# Nanobody contacts on a LysR family regulator: a residue-by-residue note

## The surface to be covered

The binder covers a largely greasy patch on its target, a LysR family transcriptional regulator from *Klebsiella pneumoniae*. The patch joins an N-terminal loop to leucine-rich helical surface, interrupted by a few polar and charged groups. Regulators of this family typically bind DNA through an N-terminal helix-turn-helix domain. Structures and outcomes here are all computed; none has been measured.

Target sequence: MRPVLDFNALKIFIAVVERDSFVGASKALEMPTSNVSRCISQLEDKLNLQLIERSTRHMKLTQAGHLLYTRAKPLLGST

Starting nanobody, the first working design: QVQLVESGGGSVQAGGSLRLSCAASGKIPETYAMGWFRQAPGKEREGVAALFPEFGRTYYADSVKGRFTVSLDNAKNTVYLQMNSLKPEDTALYYCAAMDFLYFFLGLDGPDAYWGQGTQVTVSA

Computed backbone of the complex, before any changes:
Amino acid sequence: MRPVLDFNALKIFIAVVERDSFVGASKALEMPTSNVSRCISQLEDKLNLQLIERSTRHMKLTQAGHLLYTRAKPLLGST
Amino acid sequence: QVQLVESGGGSVQAGGSLRLSCAASGKIPETYAMGWFRQAPGKEREGVAALFPEFGRTYYADSVKGRFTVSLDNAKNTVYLQMNSLKPEDTALYYCAAMDFLYFFLGLDGPDAYWGQGTQVTVSA
């Protein structure tokens, strides 16, 4: 089947969640932080969901972000 | 075991409209996406439109945005696809499906996905 998302988009999101920062994910993935942020925004646009709240104090998962993480992590781990 | 039964397919001239129906025989988890896929000859099956009840959101493929509308009648356990301004490129076998929303987006056949038999839509120039 033709996908709307690919696994790379989910891997980037998972890295951001597990590192609790865009910078931490940037280092782990060896990607510029701006590219990590852009990939997350594109993922949010494709799903029509806000996954991460980007407040000035803290990065926070939304409820949808938590649901995506809990479901995507086992999928990527089982491959 | 839930069964999905599609109806409403047929032949129409370009610019015409069709309404597809998908009746479910049982309860579909609210965590599932419910919607429509299509497959043209020689092409990959692709997601067309879906409802995500858990998130209160809908998805439309870019090729059908503004022309197709997906809806759900909970009382009848039925998902509809209203197809307006049909083009020859919309010609395909249309499948109703229900699956985990992530499998829908990844284009994967999930372990507990429900699929209909498919209904043919043919749009002549």
């Amino acid at each position: 089947m033709r996908p709307v998302l690919d696994f790379n988009a989910l891997k980037i999101f998972i890295a951001v969640v597990e590192r609790d920062s865009f910078v931490g994910a940037s280092k782990a993935l060896e990607m510029p932080t701006s590219n990590v942020s852009r990939c997350i925004s594109q993922l949010e646009d494709k799903l029509n969901l806000q996954l991460i709240e980007r407040s000035t104090r803290h990065m926070k998962l939304t409820q949808a972000g938590h649901l995506l993480y809990t479901r995507a992590k086992p999928l990527l781990g089982s491959t | 075991q839930v069964q999905l039964v599609e109806s409403g397919g047929g032949s129409v001239q370009a610019g015409g409209s069709l309404r597809l129906s998908c009746a479910a025989s049982g309860k579909i988890p609210e965590t599932y996406a419910m919607g429509w896929f299509r497959q043209a000859p020689g092409k990959e099956r692709e997601g067309v439109a879906a409802l995500f009840p858990e998130f209160g959101r809908t998805y439309y493929a870019d090729s059908v945005k503004g022309r197709f509308t997906v809806s759900l009648d909970n009382a009848k356990n039925t998902v509809y696809l209203q197809m307006n301004s049909l083009k020859p490129e919309d010609t395909a076998l249309y499948y109703c499906a229900a699956m985990d929303f992530l499998y829908f987006f990844l284009g994967l056949d999930g372990p507990d996905a429900y699929w209909g038999q498919g209904t043919q839509v043919t749009v002549s120039a």

Numbering is sequential along each chain. In the starting model, the binder's F55 (CDR2) packs against the target's L49, A64 and L67, while the R57 side chain hydrogen-bonds to the backbone of N48. In CDR3, L102 sits among the target's L10, L68, R71, A72 and L75, and L106 lies against L5, D6, F7 and L10. The backbone of F105 pairs with the backbones of the target's V4 and L5. The binder's E54 and D100 both form salt bridges with the target's R71.

## CDR2 and CDR3 on the leucine-rich helices

**Round 1** makes two substitutions, R57→L in CDR2 and Y103→W in CDR3. The variant is a poorer predicted binder, and the working design stands. R57 had held the backbone of the target's N48 and packed on L49; Y103 had packed on L75. The variant's placement is too uncertain to read new contacts. Leucine cannot make R57's hydrogen bond, which may contribute.

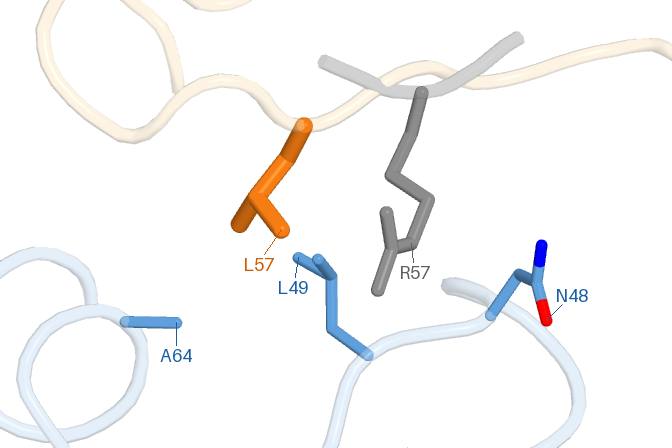
Close-up of R57→L near the target's N48, L49 and A64, with the old side chain gray, the new one orange and the target's residues blue. Throughout, dashed lines are the polar contacts of just the one model drawn; the text follows the consensus of the predictions, so the two can differ.

Round 2 combines F55→I, L102→K, F105→M and L106→M. Predicted binding is greatly reduced, so none is kept. All four original side chains touch greasy target residues, but the variant has no dependable pose to compare. A plausible factor is the lysine, whose charge is poorly suited to the leucines around position 102 and would be repelled by the target's R71.

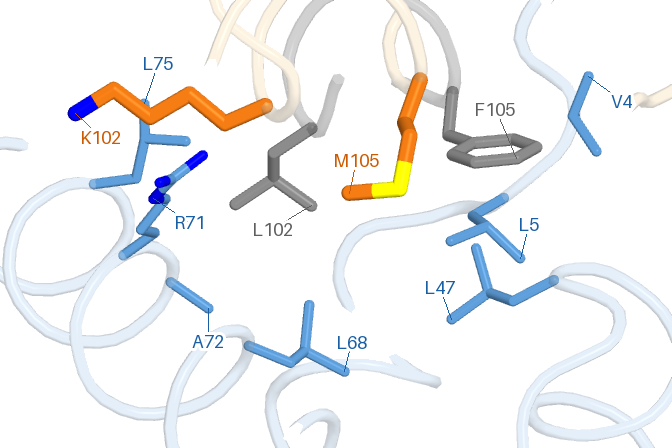
Close-up of F105→M and L102→K, laid onto the earlier design's pose, with the target's V4, L5, L47, L68, R71, A72 and L75.

Round 3 pairs T31→D in CDR1 with E54→L in CDR2. Predicted binding is essentially unchanged, and the working design is retained. D31 gains a salt bridge with the target's R71, while L54 loses the one E54 made there but still packs on L67. F101 also gains L67, and L102 loses L68. The inference is a trade: one acid replaces another beside R71.

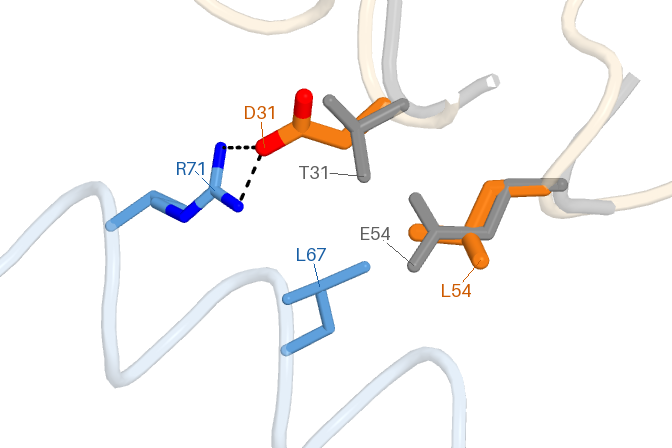
Close-up of E54→L and T31→D beside the target's L67 and R71.

Round 4 substitutes F101→I and D109→F, both in CDR3. This is a poorer predicted binder, and neither change is carried forward. F101 had packed on the target's L68 and R71, whereas D109 only grazed M1. The new pose is unreliable. Isoleucine lacks the flat aromatic ring that can lie against an arginine, a possible reason for the loss.

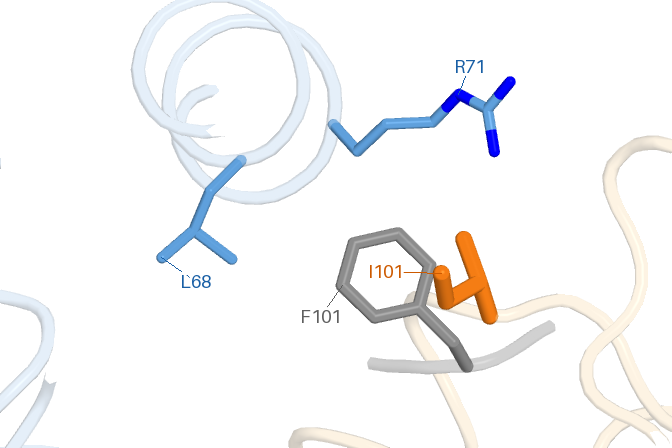
Close-up of F101→I with the target's L68 and R71.

## CDR2 and the loop around N48

Round 5 brings F55→N and Y59→K, both in CDR2. Predicted binding is greatly reduced; the working design remains in place. F55 had filled the space by the target's L49, A64 and L67, and Y59 had packed on V4. No trustworthy new contacts are available. Asparagine is smaller and polar, so it probably suits that greasy site badly.

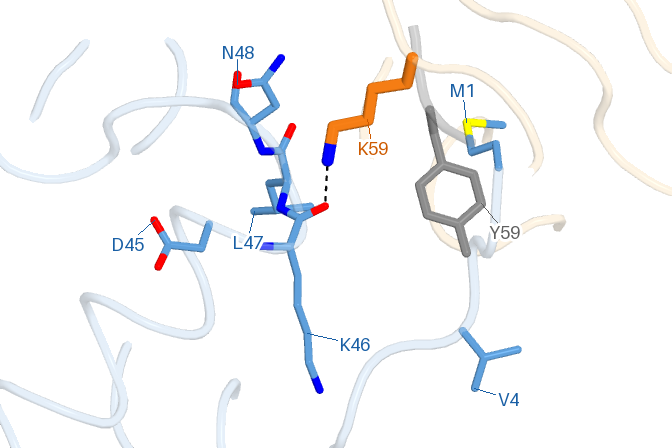
Close-up of Y59→K with the target's M1, V4, D45, K46, L47 and N48.

Round 6 tries F55→L, R57→D, F105→L and L108→K together. The result is a much poorer predicted binder, and all four are dropped. F55 and F105 had packed on greasy target residues, R57 had bonded to the N48 backbone, and L108 had merely brushed M1 and F7. With no settled pose, the damage cannot be assigned. Losing the F55 ring may matter, since leucine offers less surface to L49, A64 and L67.

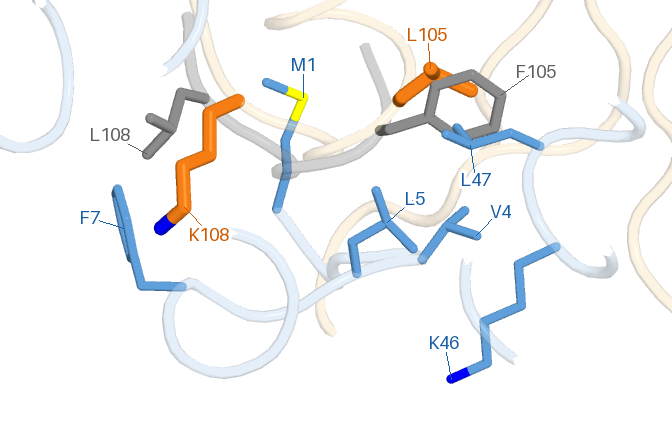
Close-up of F105→L and L108→K, laid onto the earlier design's pose, with the target's M1, V4, L5, F7, K46 and L47.

Round 7 introduces E54→L, Y59→F, Y103→I and L106→F. As a set they give a poorer predicted binder, and the working design stays as it was. The originals touched, in turn, the target's L67 and R71, V4, L75, and the L5-to-L10 stretch. The modelled pose is too unsure to show what replaced them. One candidate cause is the bulk of phenylalanine at 106, where leucine had been in close contact.

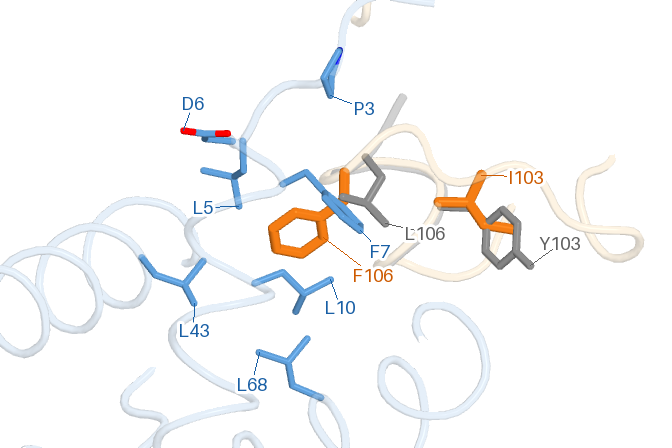
Close-up of L106→F and Y103→I with the target's P3, L5, D6, F7, L10, L43 and L68.

Round 8 joins R57→P to F105→L. Predicted binding is about level with the working design, which is kept. P57 has only marginal contact with the target's N48 and loses the hydrogen bond. L105 preserves both the backbone pairing with V4 and L5 and the packing on V4, L5 and L47. Elsewhere, F52 reaches L67, F55 reaches Q63 and T58 reaches L49, but E54 loses its salt bridge with R71 and F101 leaves L68 and R71. These gains and losses may offset one another.

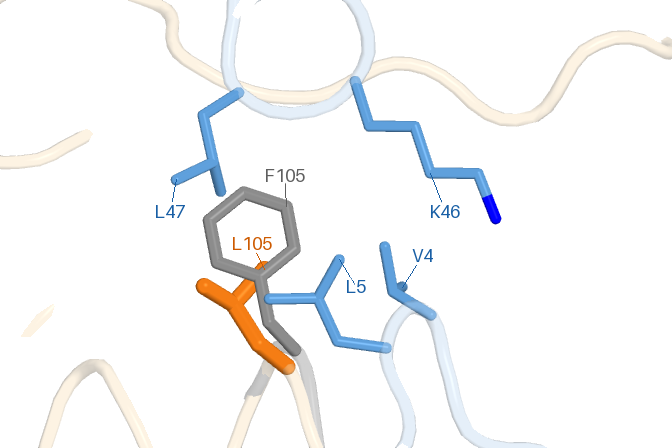
Close-up of F105→L with the target's V4, L5, K46 and L47.

## The R71 site and the N-terminal loop

Round 9 combines E54→L with F105→L. The pair is a better predicted binder, and both substitutions enter the working design. L54 still packs on the target's L67 without a salt bridge to R71. L105 keeps its backbone pairing and its packing on V4 and L5, but leaves L47. Y59 now packs on L47 and its side chain bonds to that residue's backbone; L108 gains F7, while R45 loses its contacts with M1 and R2. A likely reading is that leucine suits greasy L67 while D100 still answers the charge of R71.

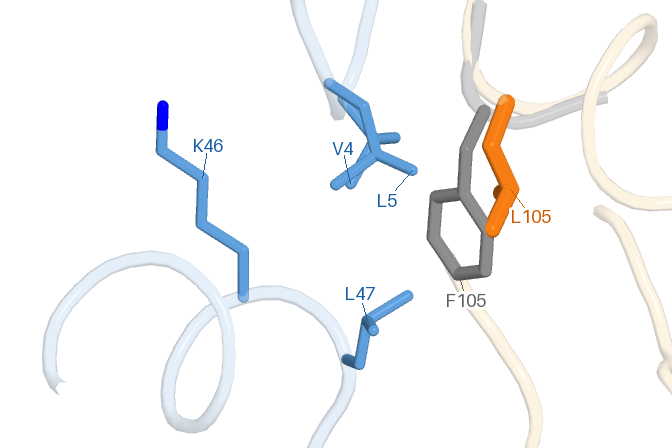
Close-up of F105→L with the target's V4, L5, K46 and L47.

Round 10 applies T31→M and D100→L. It is a poorer predicted binder, so the working design does not change. M31 moves onto the target's P3, and L100 lies only loosely near D6 and K46. The whole binder adopts a different pose. Removing the negative charge that paired with R71 is a probable contributor.

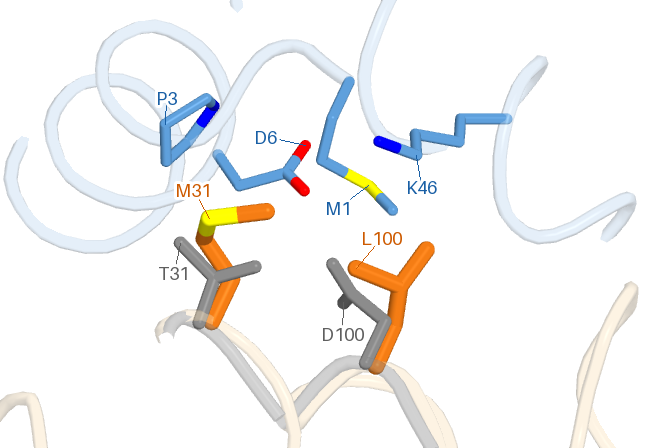
Close-up of T31→M and D100→L, with the old binder laid onto the new pose, and the target's M1, P3, D6 and K46.

Round 11 makes four substitutions: A33→M, P53→E, F104→M and L108→R. Predicted binding is greatly improved, and all four are carried forward. M33 and E53, like the residues they replace, have no steady target contact. M104 gives up M1, while R108 retains the packing on F7. The binder's G47 gains a backbone hydrogen bond with M1, and A61 packs there; Y103 loses L75 and L106 loses L10. These modest shifts do not explain so large a gain, nor show which substitution drives it.

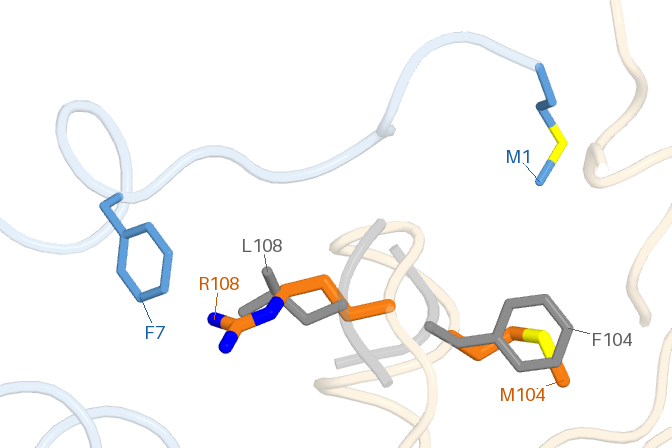
Close-up of L108→R and F104→M with the target's M1 and F7.

Round 12 changes four neighbors in CDR3: D100→H, F101→L, L102→F and Y103→W. The variant is a much poorer predicted binder, and the working design is untouched. D100 had bridged R71, F101 had packed on L67, L68 and R71, and L102 on R71, A72 and L75. No confident replacement contacts emerge. Histidine cannot supply aspartate's negative charge to R71, which may be part of the problem.

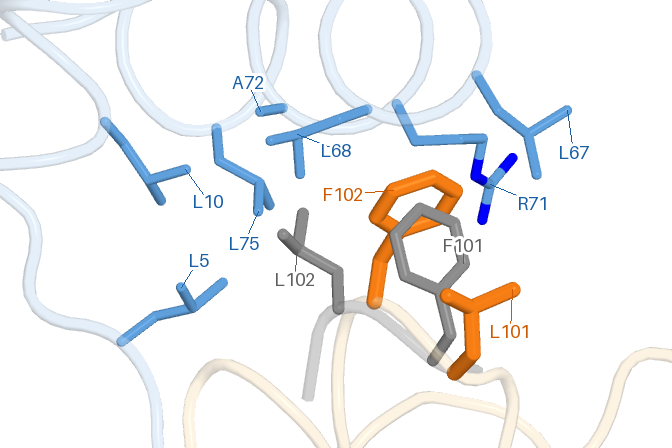
Close-up of L102→F and F101→L with the target's L5, L10, L67, L68, R71, A72 and L75.

Round 13 pairs P29→D in CDR1 with D109→L in CDR3. Together they make a better predicted binder, and both join the working design. Neither position steadily touches the target before or after. T31 now packs on the target's L67 and R71, and L105 no longer reaches L47 in this comparison. The contacts leave the source of the improvement open.

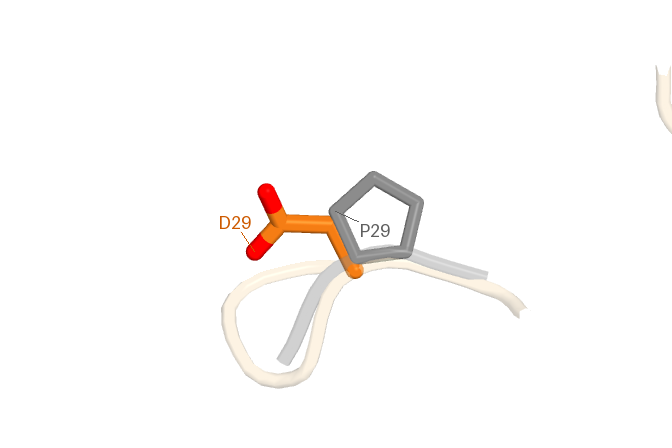
Close-up of P29→D, where no target residue is close enough to be drawn.

## Fine adjustment around L49, F7 and R71

Round 14 tests R57→K and L105→F. Predicted binding is reduced, and neither substitution is adopted. K57 still packs on the target's L49 but loses N48, including the hydrogen bond to its backbone. F105 keeps the backbone pairing and adds L47 and L49. F52 also gains L49, and A50 and M104 gain M1, whereas L102 loses A72 and L106 loses F7. The larger phenylalanine may crowd its neighbors, despite its extra contacts.

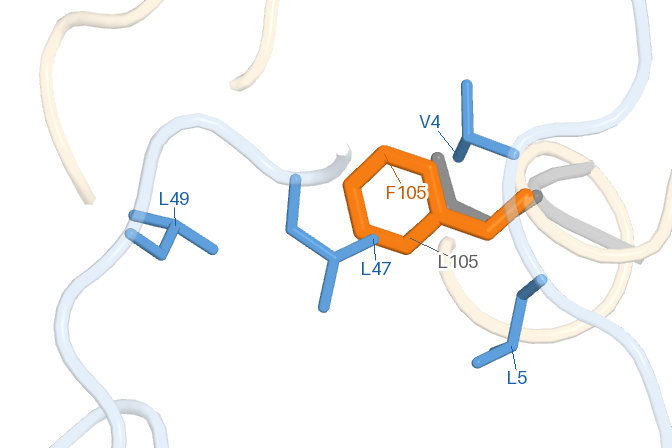
Close-up of L105→F with the target's V4, L5, L47 and L49.

Round 15 combines F55→L, L102→M, L106→G and R108→L. Predicted binding falls greatly, leaving the working design in force. F55 had packed on the target's L49, Q63, A64 and L67, L102 on R71, A72 and L75, L106 on L5, D6 and F7, and R108 on F7. The new arrangement is not modelled reliably. Glycine has no side chain to replace L106's packing, a probable part of the loss.

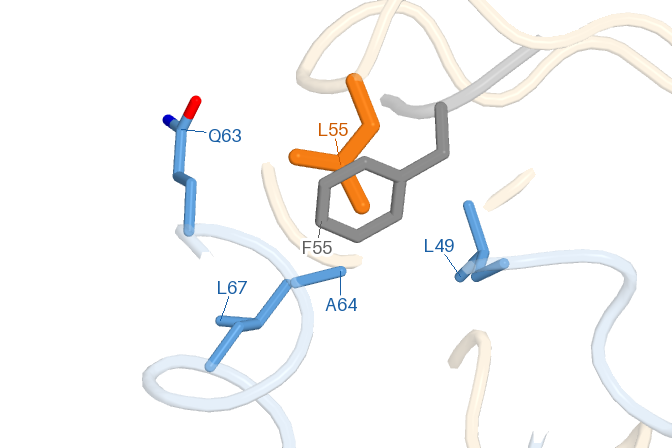
Close-up of F55→L with the target's L49, Q63, A64 and L67.

Round 16 substitutes T31→S, F52→W, F101→D and R108→L. The outcome is a poorer predicted binder, and no change is kept. S31 barely reaches the target's R71, and W52 packs on L49. D101 forms a salt bridge with R71 but gives up L67 and L68, while L108 still packs on F7. Y103 gains L75, and F55 loses Q63. Aspartate's charge probably does not repay the greasy packing lost with F101.

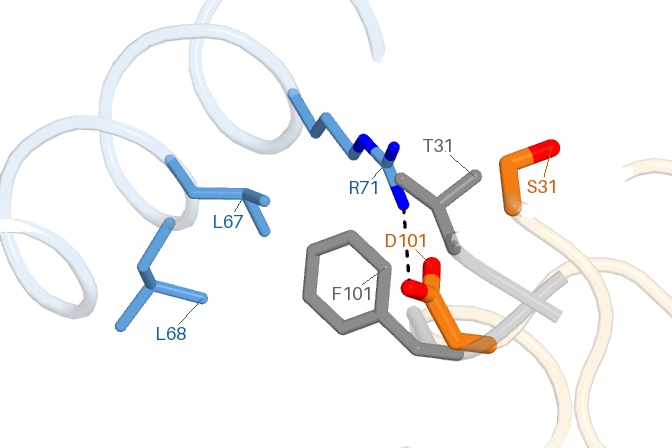
Close-up of F101→D and T31→S with the target's L67, L68 and R71.

The best design overall is the working design from round 13. It carries P29→D, A33→M, P53→E, E54→L, F104→M, F105→L, L108→R and D109→L, and is a far better predicted binder than the start.

Final design: QVQLVESGGGSVQAGGSLRLSCAASGKIDETYMMGWFRQAPGKEREGVAALFELFGRTYYADSVKGRFTVSLDNAKNTVYLQMNSLKPEDTALYYCAAMDFLYMLLGRLGPDAYWGQGTQVTVSA

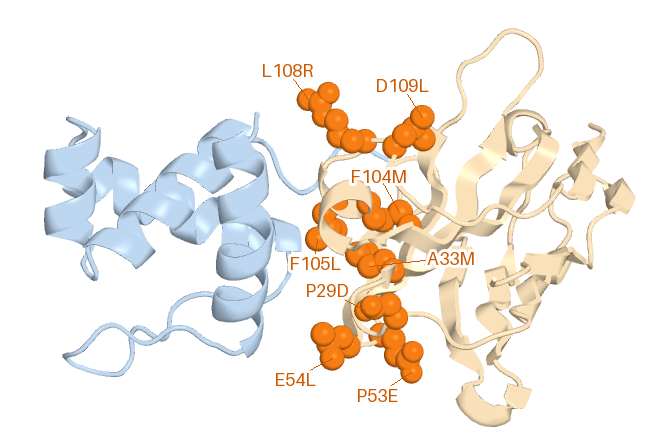
The whole final complex, with the target pale blue, the binder pale orange and the side chains that differ from the start shown as orange spheres.

## What this target wants from a binder

The predictions favor a large aromatic at 55 against the target's L49, A64 and L67: leucine, isoleucine and asparagine all appear in much poorer variants, though always with other changes. F101, L102 and L106 likewise favor their original greasy side chains, since every replacement tried came in a poorer group. An acid at 100 suits the target's R71; leucine and histidine there both accompany losses.

At 105, leucine is favored in good company, with the backbone pairing to V4 and L5 preserved. Leucine at 54 is tolerated or helpful in some combinations, so its salt bridge appears dispensable. Arginine at 57 can hold the N48 backbone, but the level result with proline makes its importance uncertain. Y59 is best left alone on present evidence.

Arginine at 108 arrives with a large gain, and both groups that revert it are poorer, yet its contacts do not reveal why. The changes at 29, 33, 53, 104 and 109 also lack a clear contact-based explanation. What to avoid is clearer: polar or shrunken side chains against the leucines, loss of the acid facing R71, and several simultaneous changes among the core CDR3 contacts.